User: The target is an integrase repeat-containing protein from Gammaproteobacteria.

Target sequence: MKKCFYATYAEAQQATQALGIKTMLEYQRRRREDPRLHSNPDKTYAADWQSWPQFLGTADKFYATLAEAQQATQALGITSKEEYQRRRREDPRLSSSPHATYAADWQSWPQFLGSADKFYATLAEAQQATQALGITSKEE

Starting binder: SKEMEQRVKNLFKNWDSPIPDAEKFEEKLIKFFAADDDDEENEIDVDEMSEEQLEFLEYASYVLR

A model of the two together, with the target as the first chain:
């Protein structure tokens, strides 16, 4: 028997936010608390879907762009992914999952933390920071 | 849905780190992303996943929509 899922994006969104869910992983972990929540809401409500932050109601809570979040993170002196997860609460506008929150613009944790820019500057002299080393090429 | 299956496979191919039980995990994610309905047997249980699997899943979910 098929479950009776919420009929609209707005209803599913409201139900999800009422549970206090703030990330996509939290959604997958906790969605069974409400059996009407779909496992793939981005697919189910594709016509209204914009992003996980919009669905979760965190877009206005978090920095609007990757660049703003990046700047805020670097201003705290955070230099590693582990440090980010531990210290992000120092700024309540920092997403727990910035790779997902800003997926459209996301490239890597080193780039987000500013170590890629520093590392790239040193690699510019070495040239070919990409495919020449047999590193996976990105076509997608 | 065949297009989605190929996109999932491409993400696995391009992922930089070892993923525990990658072949079985890939099959599970293909069903999860490519399914047209919400069959509970095609649902995923994030509590059973390793840290690397969770990072992959979250990235894939945002990229593939």
């Amino acid at each position: 028997m098929k479950k009776c899922f919420y009929a609209t994006y707005a209803e599913a969104q409201q139900a999800t936010q009422a549970l206090g869910i703030k990330t996509m992983l939290e959604y997958q972990r906790r969605r069974r608390e409400d059996p009407r929540l779909h496992s793939n809401p981005d697919k189910t409500y594709a016509a209204d879907w914009q992003s996980w932050p919009q669905f979760l109601g965190t877009a206005d809570k978090f920095y609007a762009t990757l660049a703003e979040a990046q700047q805020a993170t670097q201003a705290l002196g955070i230099t590693s992914k582990e440090e980010y997860q531990r210290r992000r609460r120092e700024d309540p506008r920092l997403s727990s999952s910035p790779h997902a929150t800003y997926a459209a613009d996301w490239q890597s944790w080193p780039q987000f933390l500013g170590s890629a820019d520093k590392f790239y500057a040193t690699l510019a002299e070495a040239q070919q920071a990409t495919q020449a080393l047999g590193i996976t090429s990105k076509e997608e | 849905s065949k297009e989605m299956e190929q996109r999932v496979k491409n993400l696995f191919k391009n992922w930089d780190s070892p993923i525990p039980d990658a072949e079985k995990f890939e099959e599970k994610l293909i069903k999860f992303f490519a399914a047209d309905d919400d069959d509970e047997e095609n649902e995923i249980d994030v509590d059973e996943m390793s840290e690397e699997q969770l990072e992959f899943l979250e990235y894939a979910s945002y990229v593939l929509r």

Reply: All structures and outcomes here come from computation, with nothing measured in an assay.

User: The starting binder has no reliable pose, so its Tyr62, in helix 3, has no assignable contacts. Should Tyr62Ala bind worse?

Reply: No, it is predicted to bind better and becomes the current lead. Ala62 rests against the target's Ala100. A small side chain probably lets the helix settle closer.

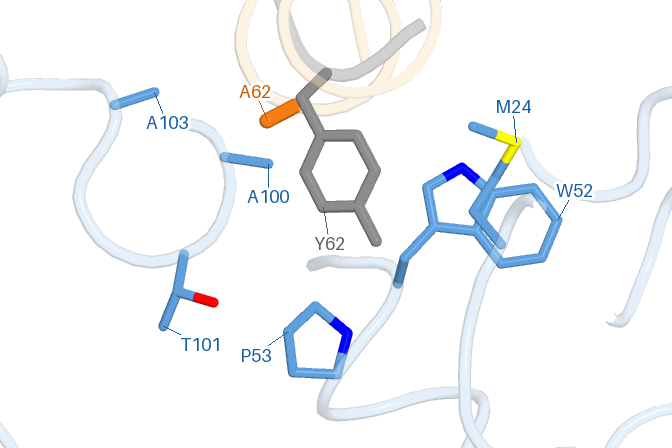
Tyr62Ala near target Trp52, Pro53 and Ala100, with the old side chain gray, the new one orange and target residues blue. The close-ups each come from a single predicted structure, whose polar contacts are dashed; the text counts only contacts that most of the models share.

User: The binder's loop residue Asp39 only grazes target Ser39. What does Asp39Gly do to the strength of the complex?

Reply: It greatly weakens the predicted complex, leaving no dependable pose. So light a contact hardly explains this, though glycine may make the loop too flexible.

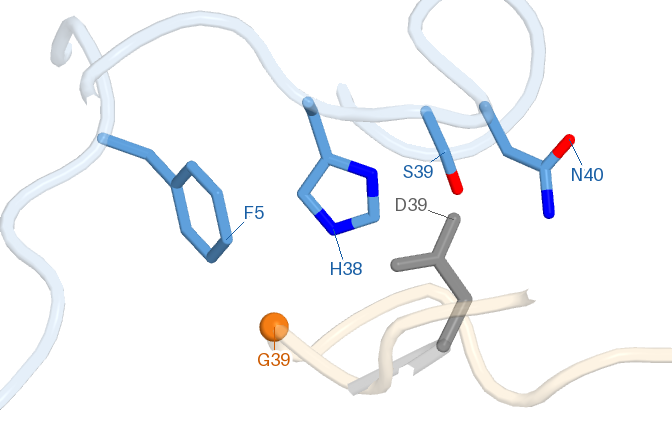
Asp39Gly overlaid on the earlier pose, near target His38, Ser39 and Asn40.

User: In helix 3, Glu55 forms a salt bridge with target Lys81 and a backbone hydrogen bond to His99. Does Glu55Tyr lose or gain affinity?

Reply: It gains predicted affinity and takes the lead. Tyr55 keeps the backbone bond, packs against the target's Lys81 and His99, and hydrogen-bonds to Trp109. A broad ring with a polar tip apparently outweighs the salt bridge.

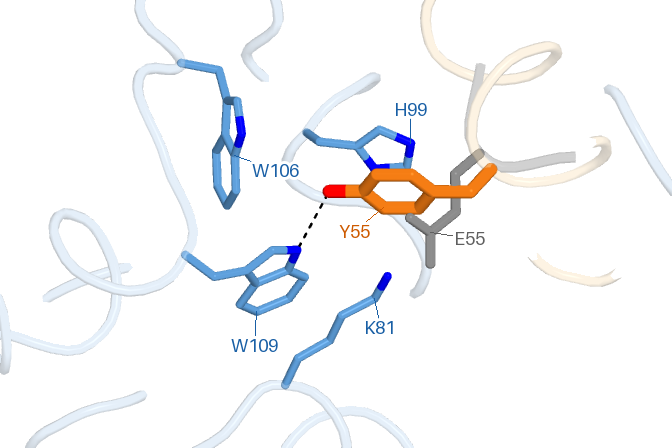
Glu55Tyr with target Lys81, His99 and Trp109.

User: Loop residues Asp36 and Ile44 brush target Lys43 and Gln28 respectively, while Leu54 in helix 3 packs against Leu25. Should Asp36Glu, Ile44Met and Leu54Glu together bind worse than the current lead?

Reply: Yes, far worse in the prediction, with no trustworthy pose. Glutamate may be a poor neighbor for the target's nonpolar Leu25, but any of the three could be responsible.

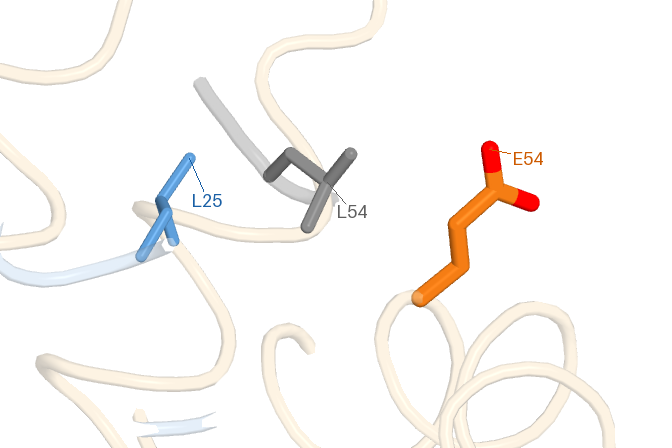
Leu54Glu overlaid on the earlier pose, beside target Leu25.

User: Phe32, in helix 2, lies against target Gln28 and Asn40, with a backbone hydrogen bond to Asn40. How does Phe32Leu affect the complex?

Reply: It weakens the modelled complex sharply. Leu32 retains only a faint contact with the target's Asn40. Leucine probably lacks the reach and flat face needed to cover these polar side chains.

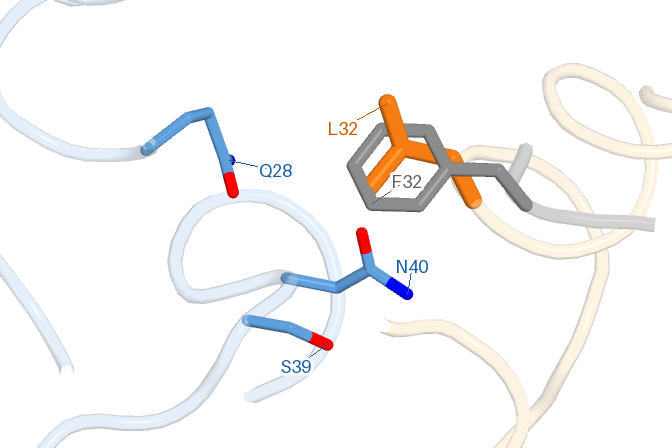
Phe32Leu with target Gln28, Ser39 and Asn40.

User: Phe32 and Tyr55 have the contacts just described, and Glu58 in helix 3 packs against target Leu25 and His99 and hydrogen-bonds to Ser97. Is affinity lost or gained with Phe32Asn, Tyr55Trp and Glu58Ser?

Reply: Much predicted affinity is lost, and the pose becomes uncertain. Shortening the side chains at 32 and 58 likely removes packing, and tryptophan lacks tyrosine's hydroxyl, but these effects cannot be separated.

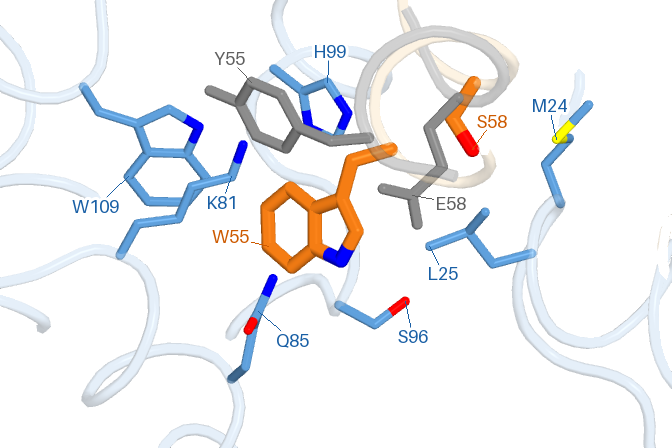
Tyr55Trp and Glu58Ser with target Leu25, Lys81, His99 and Trp109.

User: Leu57, in helix 3, sits against target Met24 and Leu25. Should Leu57Phe bind worse?

Reply: No, it is expected to bind better, making it the current lead. Phe57 keeps both contacts and also reaches the target's Gln28. The larger ring seems to cover this mostly hydrophobic patch more fully.

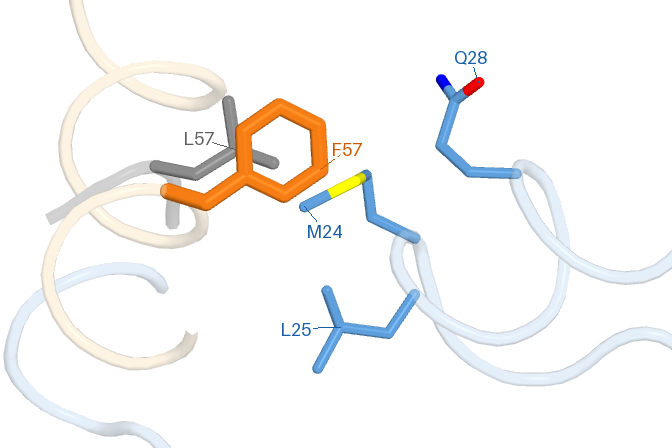
Leu57Phe with target Met24, Leu25 and Gln28.

User: Ala62 touches target Ala100. What does restoring the original residue, Ala62Tyr, do to the complex?

Reply: It weakens the predicted complex considerably, although Tyr62 touches the target's Trp52 and Pro53 as well as Ala100. More contact need not mean a better fit, and the ring may keep the helix from seating well.

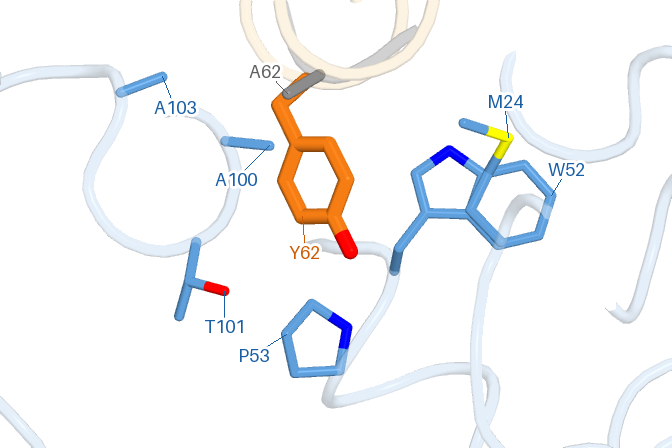
Ala62Tyr with target Trp52, Pro53 and Ala100.

User: In the binder's loop, Ala35 makes a backbone hydrogen bond to target Lys43, and Glu43 packs and forms a salt bridge with Arg32. Tyr55 meets Lys81, His99 and Trp109. Do Ala35Pro, Glu43Gln and Tyr55His together lose or gain affinity?

Reply: They lose a great deal of predicted affinity, and no reliable pose remains. Proline restricts the backbone, glutamine removes a charge and histidine has less reach than tyrosine, so each is a plausible cause.

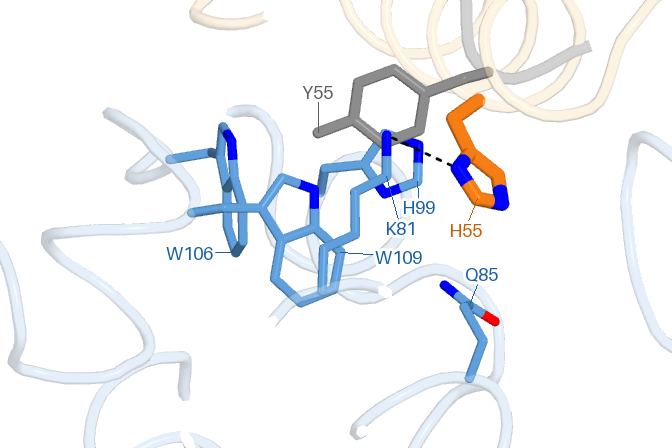
Tyr55His with target Lys81, His99 and Trp109.

User: Loop residue Val46 leans on target Arg29, Tyr55 holds its usual contacts, and Ala62 touches Ala100. Should Val46Tyr, Tyr55Trp and Ala62Ile bind worse?

Reply: Yes, the prediction is much worse, without a convincing pose. All three add bulk, so crowding is possible, though it cannot be pinned on one position.

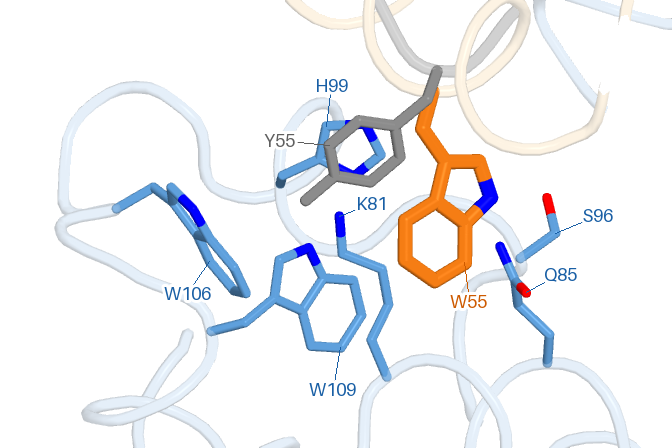
Tyr55Trp with target Lys81, His99 and Trp109.

User: Arg7 in helix 1 has no persistent target contact, Phe33 in helix 2 grazes target Lys43, and Leu54 packs against Leu25. What do Arg7Lys, Phe33Tyr and Leu54Lys do to the complex?

Reply: They strengthen it in the model, and this candidate becomes the current lead. Lys7 still has no steady partner, Tyr33 makes a backbone hydrogen bond to the target's Lys43, and Lys54 keeps the Leu25 contact, probably through its hydrocarbon stem, despite the like charge of nearby Arg29. The binder's Val46 also gains contact with target Leu25, while its Asp38 loses a hydrogen bond to Ser39. No single edit can be credited.

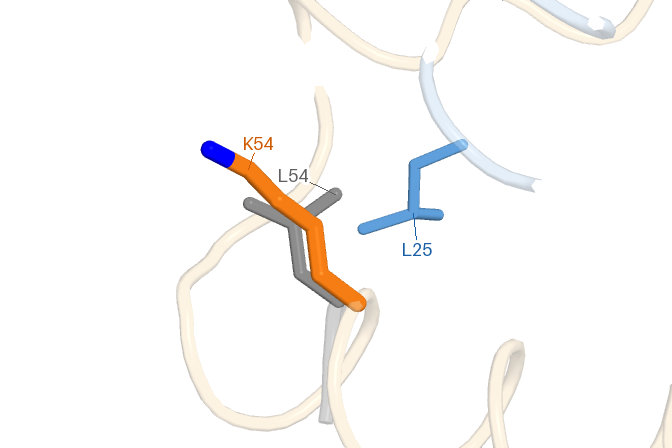
Leu54Lys beside target Leu25.

User: Loop residue Asp47 packs against target Arg29 and forms a salt bridge with it. Does Asp47Gln lose or gain affinity?

Reply: Neither, as predicted affinity is about the same, so the lead stays. Gln47 keeps the packing without the salt bridge, suggesting that this charge pair contributes little.

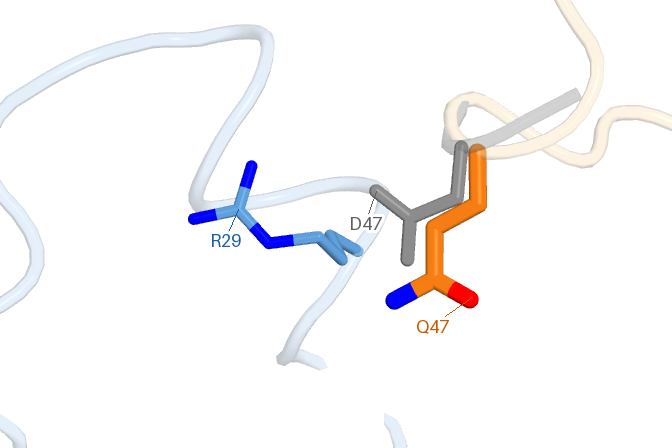
Asp47Gln beside target Arg29.

User: Tyr55, Glu58 and Tyr59 in helix 3 all touch target His99. Glu58 also meets Met24, Leu25 and Ser97, and Tyr59 meets Ala103. Should Tyr55His, Glu58Tyr and Tyr59Leu bind worse?

Reply: Yes, they are expected to bind far worse, with no credible pose. Replacing three neighbors of the target's His99 at once may spoil the fit around it, though their individual shares are unknown.

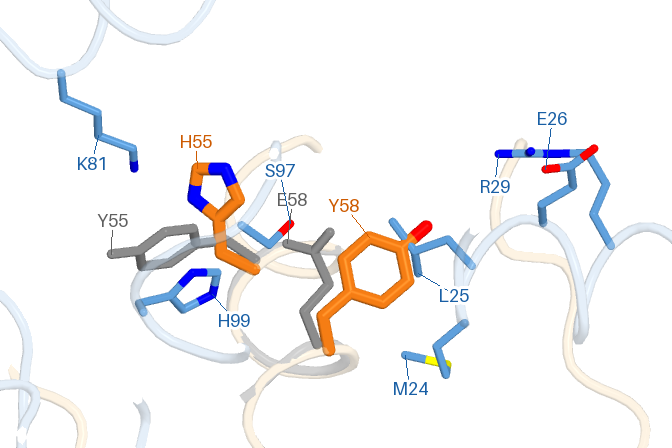
Glu58Tyr and Tyr55His overlaid on the earlier pose, near target Leu25, Lys81, Ser97 and His99.

User: Phe32 now covers target Gln28, Ser39 and Asn40, and keeps its backbone bond to Asn40. What does Phe32Tyr do to the complex?

Reply: Nothing notable to its predicted strength, so the edit is not kept. Tyr32 hydrogen-bonds to the target's Gln28 and the Ser39 backbone, while still packing on Ser39 and Asn40 and keeping the Asn40 bond. The binder's Arg65 also picks up target Trp49. Given the leucine result, the ring seems to matter more than added hydrogen bonds.

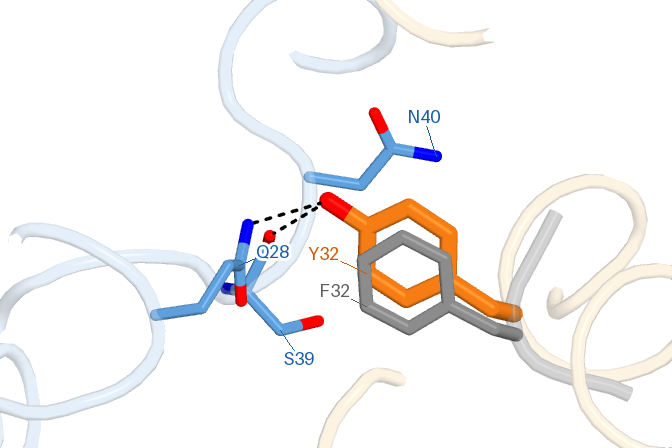
Phe32Tyr with target Gln28, Ser39 and Asn40.

User: Tyr33 makes a backbone hydrogen bond to target Lys43. Is affinity lost or gained with Tyr33Gln?

Reply: Computed affinity is essentially unchanged, and the lead stands. Gln33 keeps that bond, and the binder's Asp38 gains a salt bridge with target Arg32. A backbone contact plausibly needs no ring.

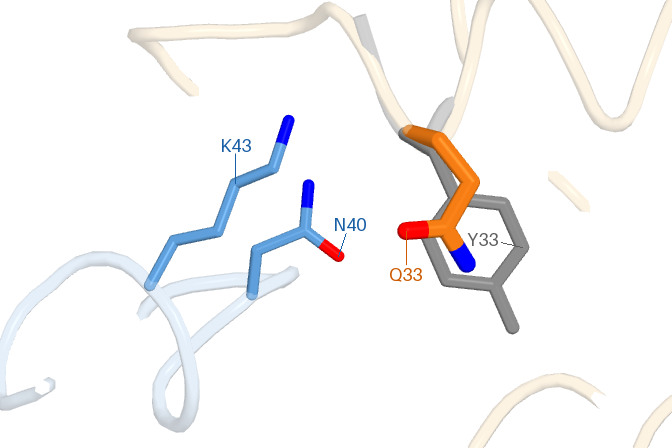
Tyr33Gln with target Asn40 and Lys43.

User: Ala35 has its backbone bond to target Lys43, loop residue Glu40 has no lasting partner, and Tyr55 meets Lys81, His99 and Trp109. Should Ala35Tyr, Glu40Asn and Tyr55Thr bind worse?

Reply: Yes, markedly worse by prediction, and the pose is unresolved. Threonine is probably too short to make tyrosine's contacts, but the loop edits could also contribute.

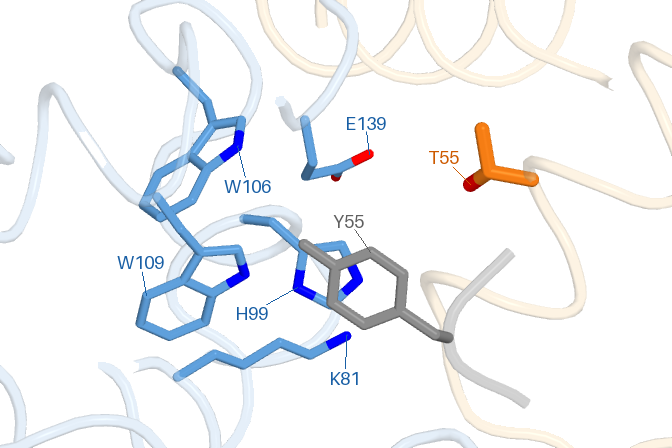
Tyr55Thr overlaid on the earlier pose, near target Lys81, His99 and Trp109.

User: Glu52 in helix 3 skims target Lys81, Ala62 touches Ala100, and Leu64 near the binder's end brushes Asp42. What do Glu52Gln, Ala62Glu and Leu64Gln do to the complex?

Reply: They weaken the predicted complex greatly, and the binder shifts. Neither glutamine has a steady contact, and Glu62 packs against and hydrogen-bonds to target Ser97. The binder's Tyr55 leaves target Lys81 and His99 for Arg86, while its Ala34 gains a backbone bond to Lys43 and its Glu43 packs against Arg32. A larger, charged residue at 62 may displace the helix, though that edit is not isolated.

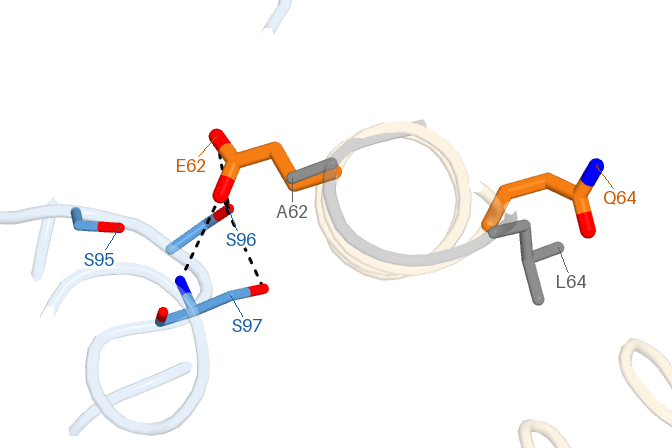
Ala62Glu and Leu64Gln, with the old binder overlaid on the new pose, near target Ser95, Ser96 and Ser97.

User: Which design is best overall?

Reply: The one carrying Arg7Lys, Phe33Tyr, Leu54Lys, Glu55Tyr, Leu57Phe and Tyr62Ala. It has a confident modelled interface and is predicted to bind far better than the start.

Final binder: SKEMEQKVKNLFKNWDSPIPDAEKFEEKLIKFYAADDDDEENEIDVDEMSEEQKYFFEYASAVLR

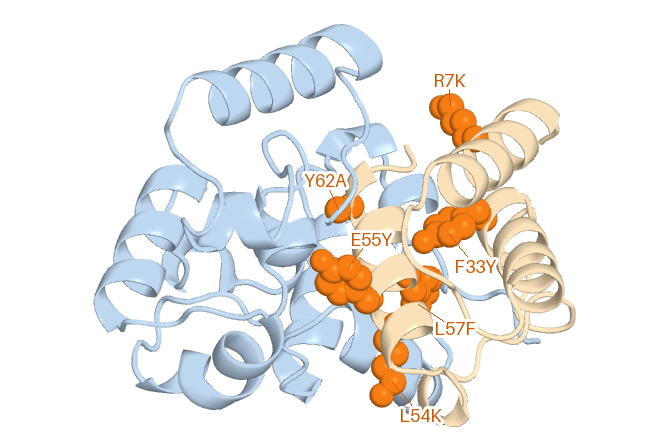
The whole final complex, with the target pale blue, the binder pale orange and side chains that differ from the start as orange spheres.

User: What does this target want from a binder?

Reply: The predictions favor a close-fitting helix 3, with tyrosine at 55 against the target's Lys81, His99 and Trp109, phenylalanine at 57 over Met24, Leu25 and Gln28, and a small alanine at 62 against Ala100. The binder's Glu58 and Tyr59 add packing around target His99, though neither is tested alone.

In helix 2, they favor phenylalanine or tyrosine at 32, beside target Ser39 and Asn40. Binder positions 33 and 35 make backbone bonds to target Lys43. The acidic loop pairs Asp38, Asp39 and Asp47 with the target's Lys3, Arg31 and Arg29 respectively, yet glutamine is tolerated at 47, as it is at 33.

The predictions argue against tyrosine at 62, leucine at 32 and glycine at 39. Bulk at 62 in general and replacing Tyr55 also look risky, although much of that evidence comes from combined edits.